Designing an antibody Fv against the FAD assembly factor SdhE

The target, SdhE from Pseudomonadota, whose residues carry no prefix: MTEIQFKRARWRSRRGMRELDVLLNRFIDTHYKDLSAVTRNAFDALLKESDIDLYAWLTGRTAPSNAEFRLLVALIRGCSN

The starting Fv, numbered sequentially along its heavy (H:) and light (L:) chains: VH: QVQLTESGPGLVAPSQSLSITCTVSGFPLADFYIHWVRQPPGKGLEWLVVINYDGEQYYNSALKSRLSISKDNSKSQVFLKMNSLQTDDTAMYYCARGLIMSYWGQGTTLTVSS VL: DIELTQSPATLSVTPGDSVSLSCRASQSIDEDLHWYQQKSHESPRLLIKYQDVKESGIPSRFSGSGSGTDFTLSINSVETEDFGMYFCQQTATPVLTFGGGTKLEIK

Backbone model:
């Protein structure tokens, strides 16, 4: 579940938008392997959201309605400090 | 608003080289991936190349020897160069933004004919 | 490179019919499969990313499914504006590829 899932998540975190890619890859490299299976699955689902939504959430412009996504967004934003 | 606009010479003779330009607006080119994709008349889409925001490039394996991509961030322009043109390079050429291409230009037609 | 094979090449239907378009990958690409629509004389438009995630503004009649090597785009109750070309595309590797396309046309 570990190395293949990590490589896939890392690849999918590349969106072709510099600010998103920095935020997502920094989080992946520092936290993904330490997440619970439930939280990793929620993160994999978050990566399926639009770049517009991810950008707005990760820069604090808006918040996701999904509670699991709100927790993840807070974790990702905290990593960029 | 995000815009991508392709421009090129339209008609070129076989064996020559050309450059096609993608001019972007509404976003800083320095922060985004740009692709080139072509479509021969009546046929499907063929991905050609991507340049990432750091200048890293990946090419269609079959066309790699004839293609190069470059950009000028200050002019918001991406350039596709093609060498050794043949008649089957006749196509609509598009540029597109993002890893998954959510924004496309309107395309520019290249015809390769004697 | 990863080959994507779309079938059928052409699908002729009457508005109101439900249809399925197939895309098969030459090796597993997990869920890294995306669908584009291209109407006559227009640029491609992204419909679905990651096999089943609709882009904003895409009608509910469009859905995607599959994983690994076999993927399907479904259109429930085709409308007249849906006729055109449909392409699948993979991002599982840095060298991207499109499928050959399926033409959806009026019967």
């Amino acid at each position: 579940m570990t190395e293949i899932q990590f490589k896939r998540a890392r690849w999918r975190s590349r969106r072709g938008m510099r600010e998103l890619d920095v935020l997502l890859n920094r989080f992946i490299d520092t936290h993904y392997k330490d997440l619970s299976a439930v939280t990793r699955n929620a993160f994999d689902a978050l990566l399926k959201e639009s770049d517009i939504d991810l950008y707005a959430w990760l820069t604090g412009r808006t918040a996701p309605s999904n509670a699991e996504f709100r927790l993840l967004v807070a974790l990702i934003r905290g990593c960029s400090n | 608003q995000v815009q991508l606009t392709e421009s090129g010479p339209g008609l070129v003779a076989p064996s020559q080289s050309l450059s096609i330009t993608c001019t972007v607006s509404g976003f800083p080119l320095a922060d985004f991936y740009i692709h080139w994709v072509r479509q021969p008349p009546g046929k499907g889409l063929e991905w050609l190349v991507v340049i990432n925001y750091d200048g890293e490039q990946y090419y269609n394996s079959a066309l790699k020897s004839r293609l190069s991509i470059s950009k000028d961030n200050s002019k918001s322009q991406v350039f596709l160069k093609m060498n050794s043109l043949q008649t089957d390079d006749t196509a609509m050429y598009y540029c597109a933004r993002g890893l998954i291409m959510s924004y496309w230009g309107q395309g520019t037609t290249l015809t390769v004919s004697s | 490179d990863i080959e994507l094979t779309q079938s059928p090449a052409t699908l002729s239907v009457t508005p109101g019919d439900s249809v399925s378009l197939s895309c098969r990958a030459s090796q597993s690409i997990d869920e890294d499969l995306h669908w584009y629509q291209q109407k006559s004389h227009e640029s491609p438009r992204l419909l679905i990313k990651y096999q089943d995630v609709k882009e904003s503004g895409i009608p509910s009649r469009f859905s995607g499914s599959g994983s690994g090597t076999d993927f399907t785009l479904s259109i429930n109750s085709v409308e007249t504006e849906d006729f055109g070309m449909y392409f699948c595309q993979q991002t599982a590797t840095p060298v991207l590829t499109f499928g050959g396309g399926t033409k959806l046309e009026i019967k």

All structures and shifts in binding described here are computed predictions, not experimental observations.

Candidate 1. As far as predicted binding goes, changing H:Asp54 to Tyr is detrimental. In the starting design, our first reference, this CDR-H2 aspartate forms a salt bridge with the target's Arg18. Tyrosine is larger and uncharged, so either its bulk or the missing charge could be responsible. The candidate cannot be placed reliably on the target, which leaves the question open. The reference stays.

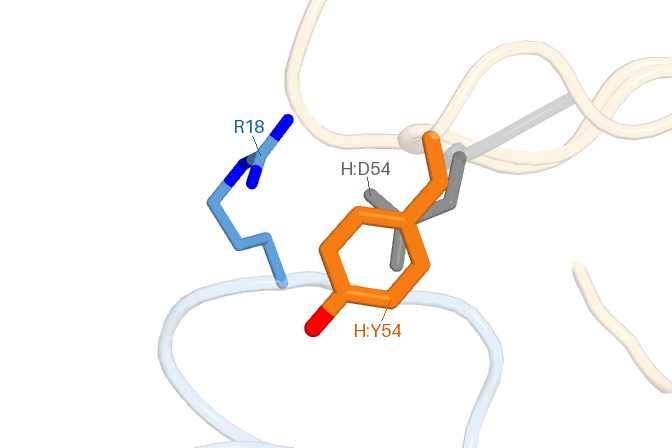
H:Asp54 to Tyr beside target Arg18, with the old side chain in gray, the new one in orange and the target in blue. These views use one predicted model apiece and draw its polar contacts as dashes; the text follows the consensus of the predictions, so the two can differ.

Candidate 2. Changing L:Asp52 to Glu is expected to leave binding about as it is. This CDR-L2 residue only grazes Lys48, before and after. Glutamate keeps the negative charge and reaches one methylene farther, but makes no new interaction with that reach. The change is not kept.

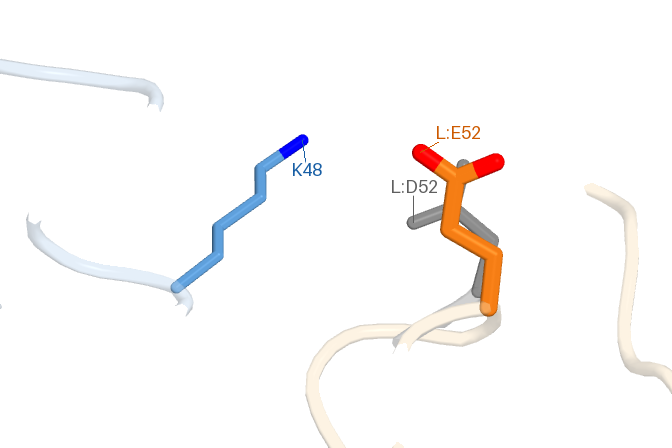
L:Asp52 to Glu, with target Lys48.

Candidate 3. Following the changes H:Asp31 to Trp, H:Leu99 to Phe and L:Ala92 to Pro, predicted affinity turns out lower. In the reference, H:Asp31 in CDR-H1 holds Arg18 through a salt bridge, close packing and a hydrogen bond between backbones. H:Leu99 in CDR-H3 lies against Arg14 and Arg15, bonding to the latter's backbone, while L:Ala92 in CDR-L3 just brushes Trp11. No dependable structure emerges for the new complex. Lost charge, added aromatic bulk and a proline-constrained loop are all plausible causes, and we cannot separate them. All three changes are dropped.

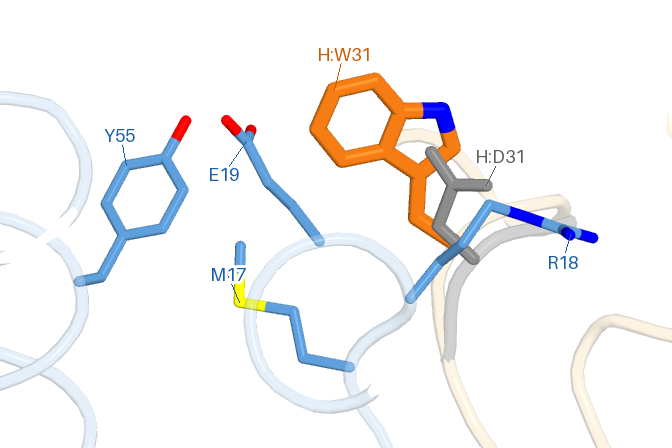
H:Asp31 to Trp, with target Met17, Arg18, Glu19 and Tyr55.

Candidate 4. Here H:Ile100 to Leu is examined. Modelled binding is enhanced by it. Neither residue makes lasting contact with the target from this CDR-H3 position, and elsewhere H:Tyr33 loses a hydrogen bond to Arg14, so the contacts do not explain the gain. Moving the side chain's branch away from the backbone may help the loop settle, though that is conjecture. This candidate becomes the reference.

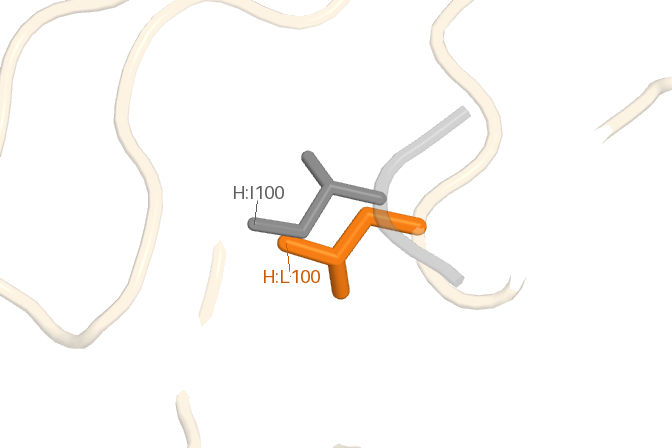
H:Ile100 to Leu, with no target residue near enough to be drawn.

Candidate 5. For binding to the target, L:Tyr50 to Gln is predicted to be detrimental. The CDR-L2 tyrosine rests against Arg12, and so does the glutamine. The partner is the same, so any explanation probably lies in the quality of the contact: a broad aromatic ring offers an arginine more surface than a flexible amide does. The tyrosine stays.

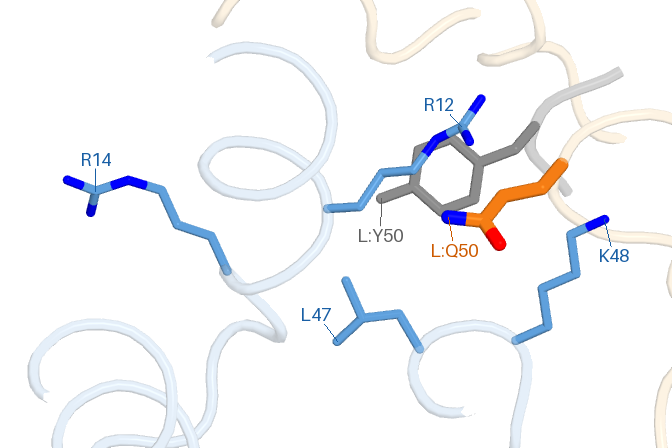
L:Tyr50 to Gln, with target Arg12, Arg14, Leu47 and Lys48.

Candidate 6. Changing H:Tyr33 to Asp is expected to improve binding greatly. In CDR-H1, the tyrosine sits against Gly16, and their backbones share a hydrogen bond. Aspartate preserves both contacts and adds a salt bridge to Arg14, which now also meets H:Tyr53. The likely lesson is that a short acid suits this arginine-rich loop better than a large neutral ring. Notice that H:Asp54 loses its salt bridge to Arg18 at the same time, so that pairing appears dispensable here. This candidate is the new reference.

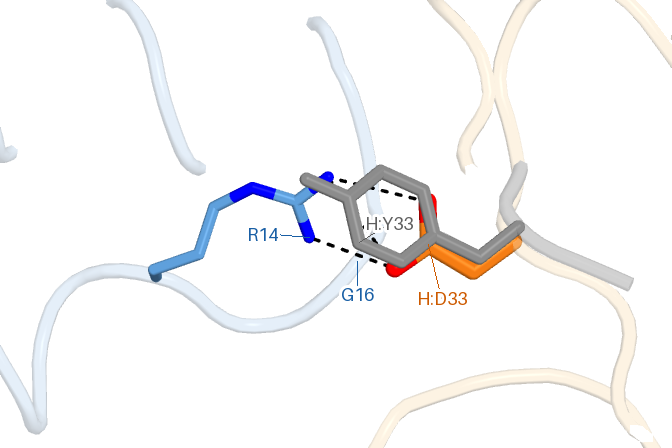
H:Tyr33 to Asp, with target Arg14 and Gly16.

Candidate 7. After L:Glu31 to Asp, L:Ala92 to Ser and L:Pro94 to Glu, computed affinity is essentially unchanged. The glutamate in CDR-L1 forms salt bridges with both Arg12 and Lys48, whereas the shorter aspartate reaches only Lys48. In CDR-L3, position 92 still skims Trp11 and position 94 still leans on it. Each change may be tolerated, or small gains and losses may cancel. None is carried forward.

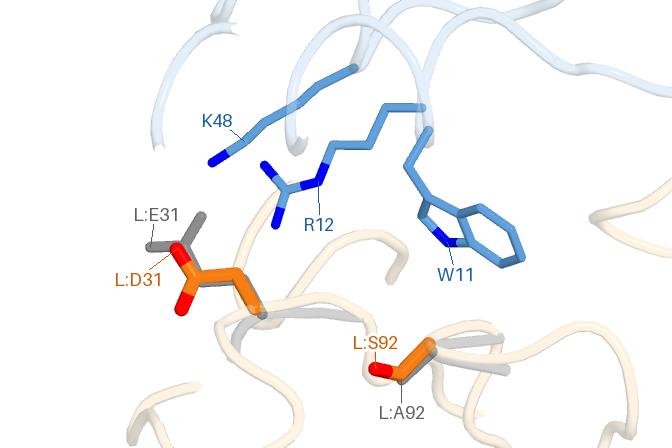
L:Glu31 to Asp and L:Ala92 to Ser, with target Trp11, Arg12 and Lys48.

Candidate 8. Here H:Tyr53 to Phe, L:Asp30 to Arg and L:Glu55 to Asp are examined together. Predicted binding is sharply diminished by them. Phenylalanine keeps the CDR-H2 tyrosine's contacts with Arg14, Gly16, Met17, Arg18 and Asp21 but, lacking the hydroxyl, loses the hydrogen bond to Asp21. In CDR-L1, L:Asp30 has salt bridges to Arg8 and Arg12; arginine forfeits both and presses a positive charge against Arg8. Position 55 in CDR-L2 has no stable contact either way. The first two changes are the natural suspects, in unknown proportion. We keep the reference.

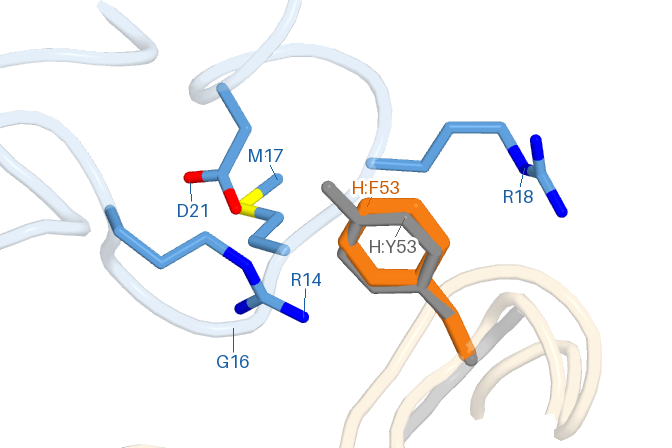
H:Tyr53 to Phe, with target Arg14, Gly16, Met17, Arg18 and Asp21.

Candidate 9. As far as modelled binding goes, L:Ala92 to Ser on its own is neutral. Both small residues make only glancing contact with Trp11, and the added hydroxyl finds no partner on the target. The reference retains alanine.

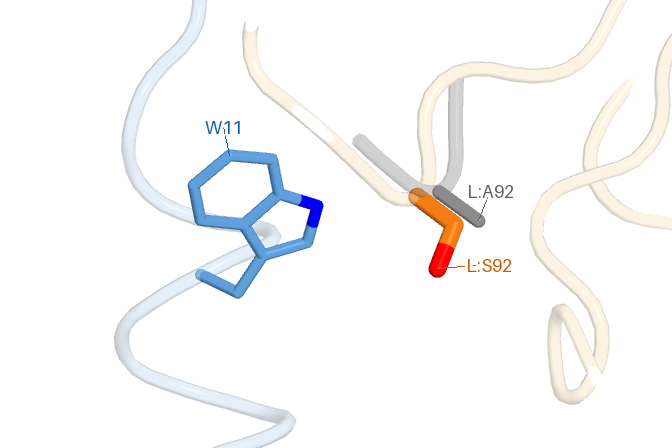
L:Ala92 to Ser, with target Trp11.

Candidate 10. Changing H:Tyr53 to Arg is expected to weaken binding severely. The tyrosine lies across the stretch from Arg14 to Asp21 and hydrogen-bonds to that aspartate. Arginine could in principle pair with Asp21, but it gives up the ring and brings positive charge near Arg14 and Arg18. The candidate's position on the target is uncertain, so this reasoning rests on the old contacts alone. The change is discarded.

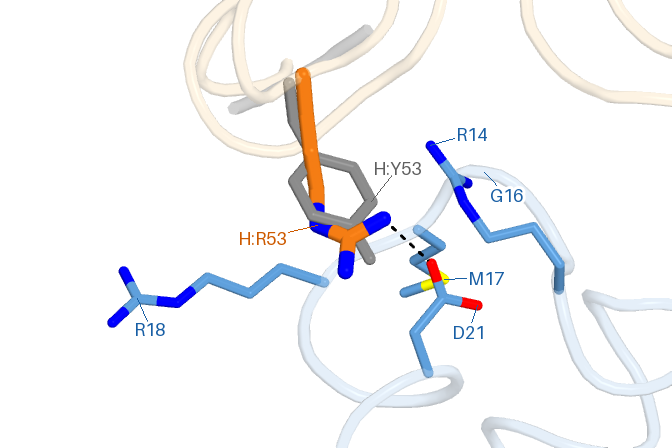
H:Tyr53 to Arg, with target Arg14, Gly16, Met17, Arg18 and Asp21.

Candidate 11. Following H:Ala30 to Pro, H:Gly98 to Tyr and L:Tyr50 to His, predicted affinity turns out much lower. Proline keeps the backbone hydrogen bond from CDR-H1 to Arg18, and histidine, like the tyrosine it replaces, lies against Arg12 and Lys48. In CDR-H3, a glycine that hardly reaches Arg15 becomes a large ring touching Met17 and Asp51. The contacts offer no clear account of the loss. Crowding at position 98, a stiffer CDR-H1 or the smaller ring at position 50 could each contribute. The reference stands.

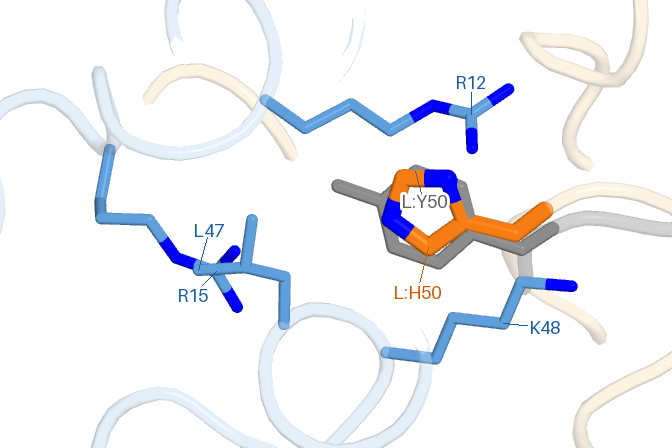
L:Tyr50 to His, with target Arg12, Arg15, Leu47 and Lys48.

Candidate 12. Here H:Tyr53 to Val is examined. Computed binding is greatly diminished by it. Valine touches only Arg18, giving up Arg14, Gly16, Met17 and Asp21, hydrogen bond included. Taken with the arginine and phenylalanine candidates, this suggests that the site needs a broad ring and probably its hydroxyl too, although phenylalanine is never tested alone. The tyrosine is retained.

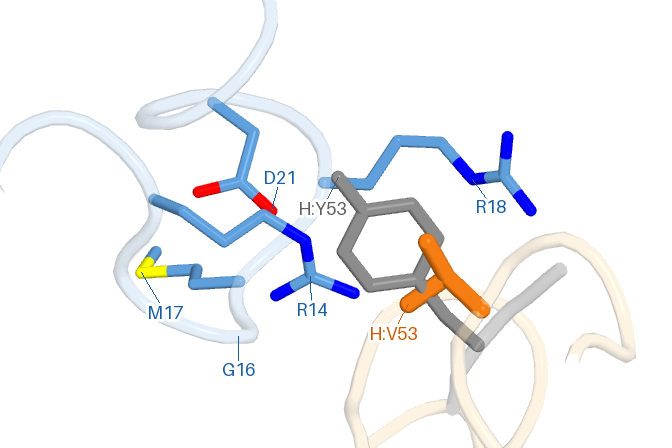
H:Tyr53 to Val, with target Arg14, Gly16, Met17, Arg18 and Asp21.

Candidate 13. In terms of predicted binding, L:Glu31 to Arg is detrimental. The salt bridges to Arg12 and Lys48 give way to a positive side chain lying against both, and L:Tyr50 loses touch with Arg12. There is some compensation, since the arginine hydrogen-bonds to the backbone of Asp44 and L:Asp52 now pairs with Lys48. Repulsion presumably outweighs it, which fits the apparent tolerance for aspartate in candidate 7. The change is not adopted.

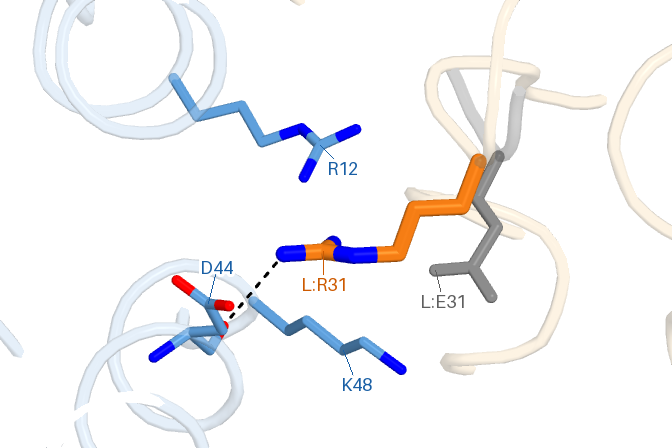
L:Glu31 to Arg, with target Arg12, Asp44 and Lys48.

Candidate 14. Changing H:Leu100 to Gly, L:Pro94 to Glu and L:Val95 to Ile is expected to weaken binding. Position 94 remains against Trp11, and the other two stay out of steady contact, so the interface shows no obvious cause. The same glutamate appears in the neutral candidate 7, while position 100 has already mattered without touching the target. Glycine may therefore be loosening CDR-H3, but this candidate does not isolate it. The reference is unchanged.

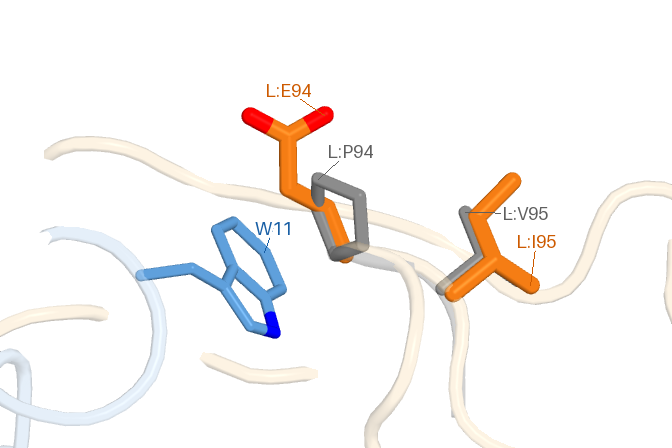
L:Pro94 to Glu and L:Val95 to Ile, with target Trp11.

Candidate 15. After H:Gly98 to Ala, H:Leu99 to Val and L:Ala92 to Ser, modelled affinity turns out higher. Where glycine only grazes Arg15, alanine lightly meets Gly16 and Asp51 as well. Valine keeps leucine's packing and backbone hydrogen bond with Arg15, and serine still just brushes Trp11. Since the serine is neutral alone, the gain probably comes from one or both CDR-H3 changes, perhaps through a firmer, closer-fitting loop. All three are carried forward.

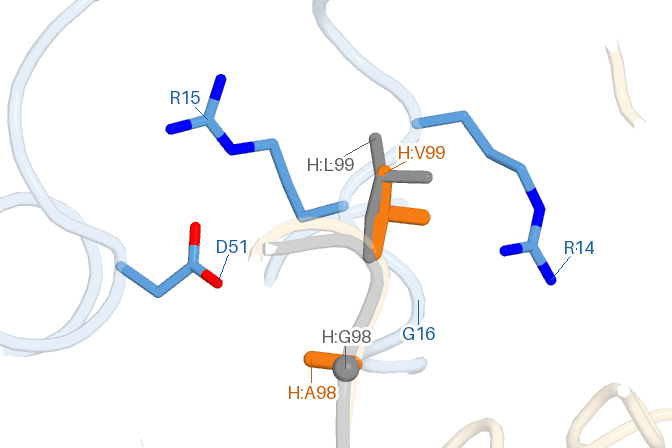
H:Leu99 to Val and H:Gly98 to Ala, with target Arg14, Arg15, Gly16 and Asp51.

Candidate 15 is the best design overall and is predicted to bind far better than the start, with a confidently modelled interface. It carries H:Tyr33 to Asp, H:Gly98 to Ala, H:Leu99 to Val, H:Ile100 to Leu and L:Ala92 to Ser.

Its sequence is: VH: QVQLTESGPGLVAPSQSLSITCTVSGFPLADFDIHWVRQPPGKGLEWLVVINYDGEQYYNSALKSRLSISKDNSKSQVFLKMNSLQTDDTAMYYCARAVLMSYWGQGTTLTVSS VL: DIELTQSPATLSVTPGDSVSLSCRASQSIDEDLHWYQQKSHESPRLLIKYQDVKESGIPSRFSGSGSGTDFTLSINSVETEDFGMYFCQQTSTPVLTFGGGTKLEIK

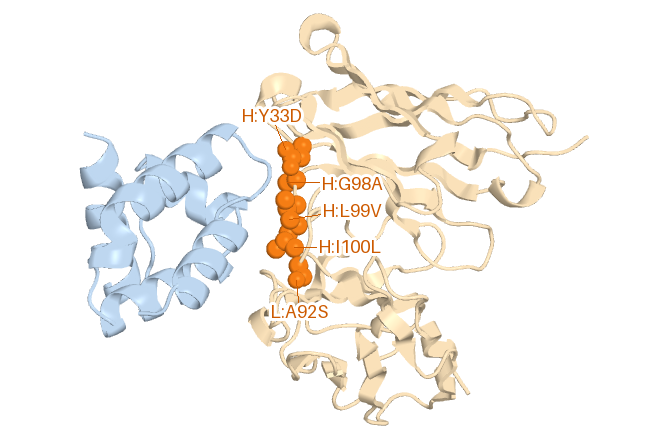
The final complex, with the target in pale blue, the binder in pale orange and the side chains that differ from the start as orange spheres.

What does SdhE want from a binder? The predictions favor acids facing its basic residues: H:Asp33 at Arg14, H:Asp31 at Arg18, L:Asp30 at Arg8 and Arg12, L:Asp32 at Arg12 and L:Glu31 at Lys48. They favor tyrosine at H:53, spanning the target loop and bonding to Asp21, and at L:50, against Arg12 and Lys48. Backbone hydrogen bonds from H:30, H:31, H:33 and H:99 hold the stretch from Arg15 to Arg18, while L:Thr91 and L:Pro94 engage Trp11.

In CDR-H3, the favored side chains are aliphatic: alanine, valine and leucine at 98 to 100. L:52 accepts either acid, and L:92 either alanine or serine. The predictions argue against positive charge at H:53, L:31 and probably L:30, against giving up either key tyrosine, and against tyrosine at H:54. Bulky aromatics at H:31, H:98 and H:99 also look unpromising, though that evidence comes only from combined changes.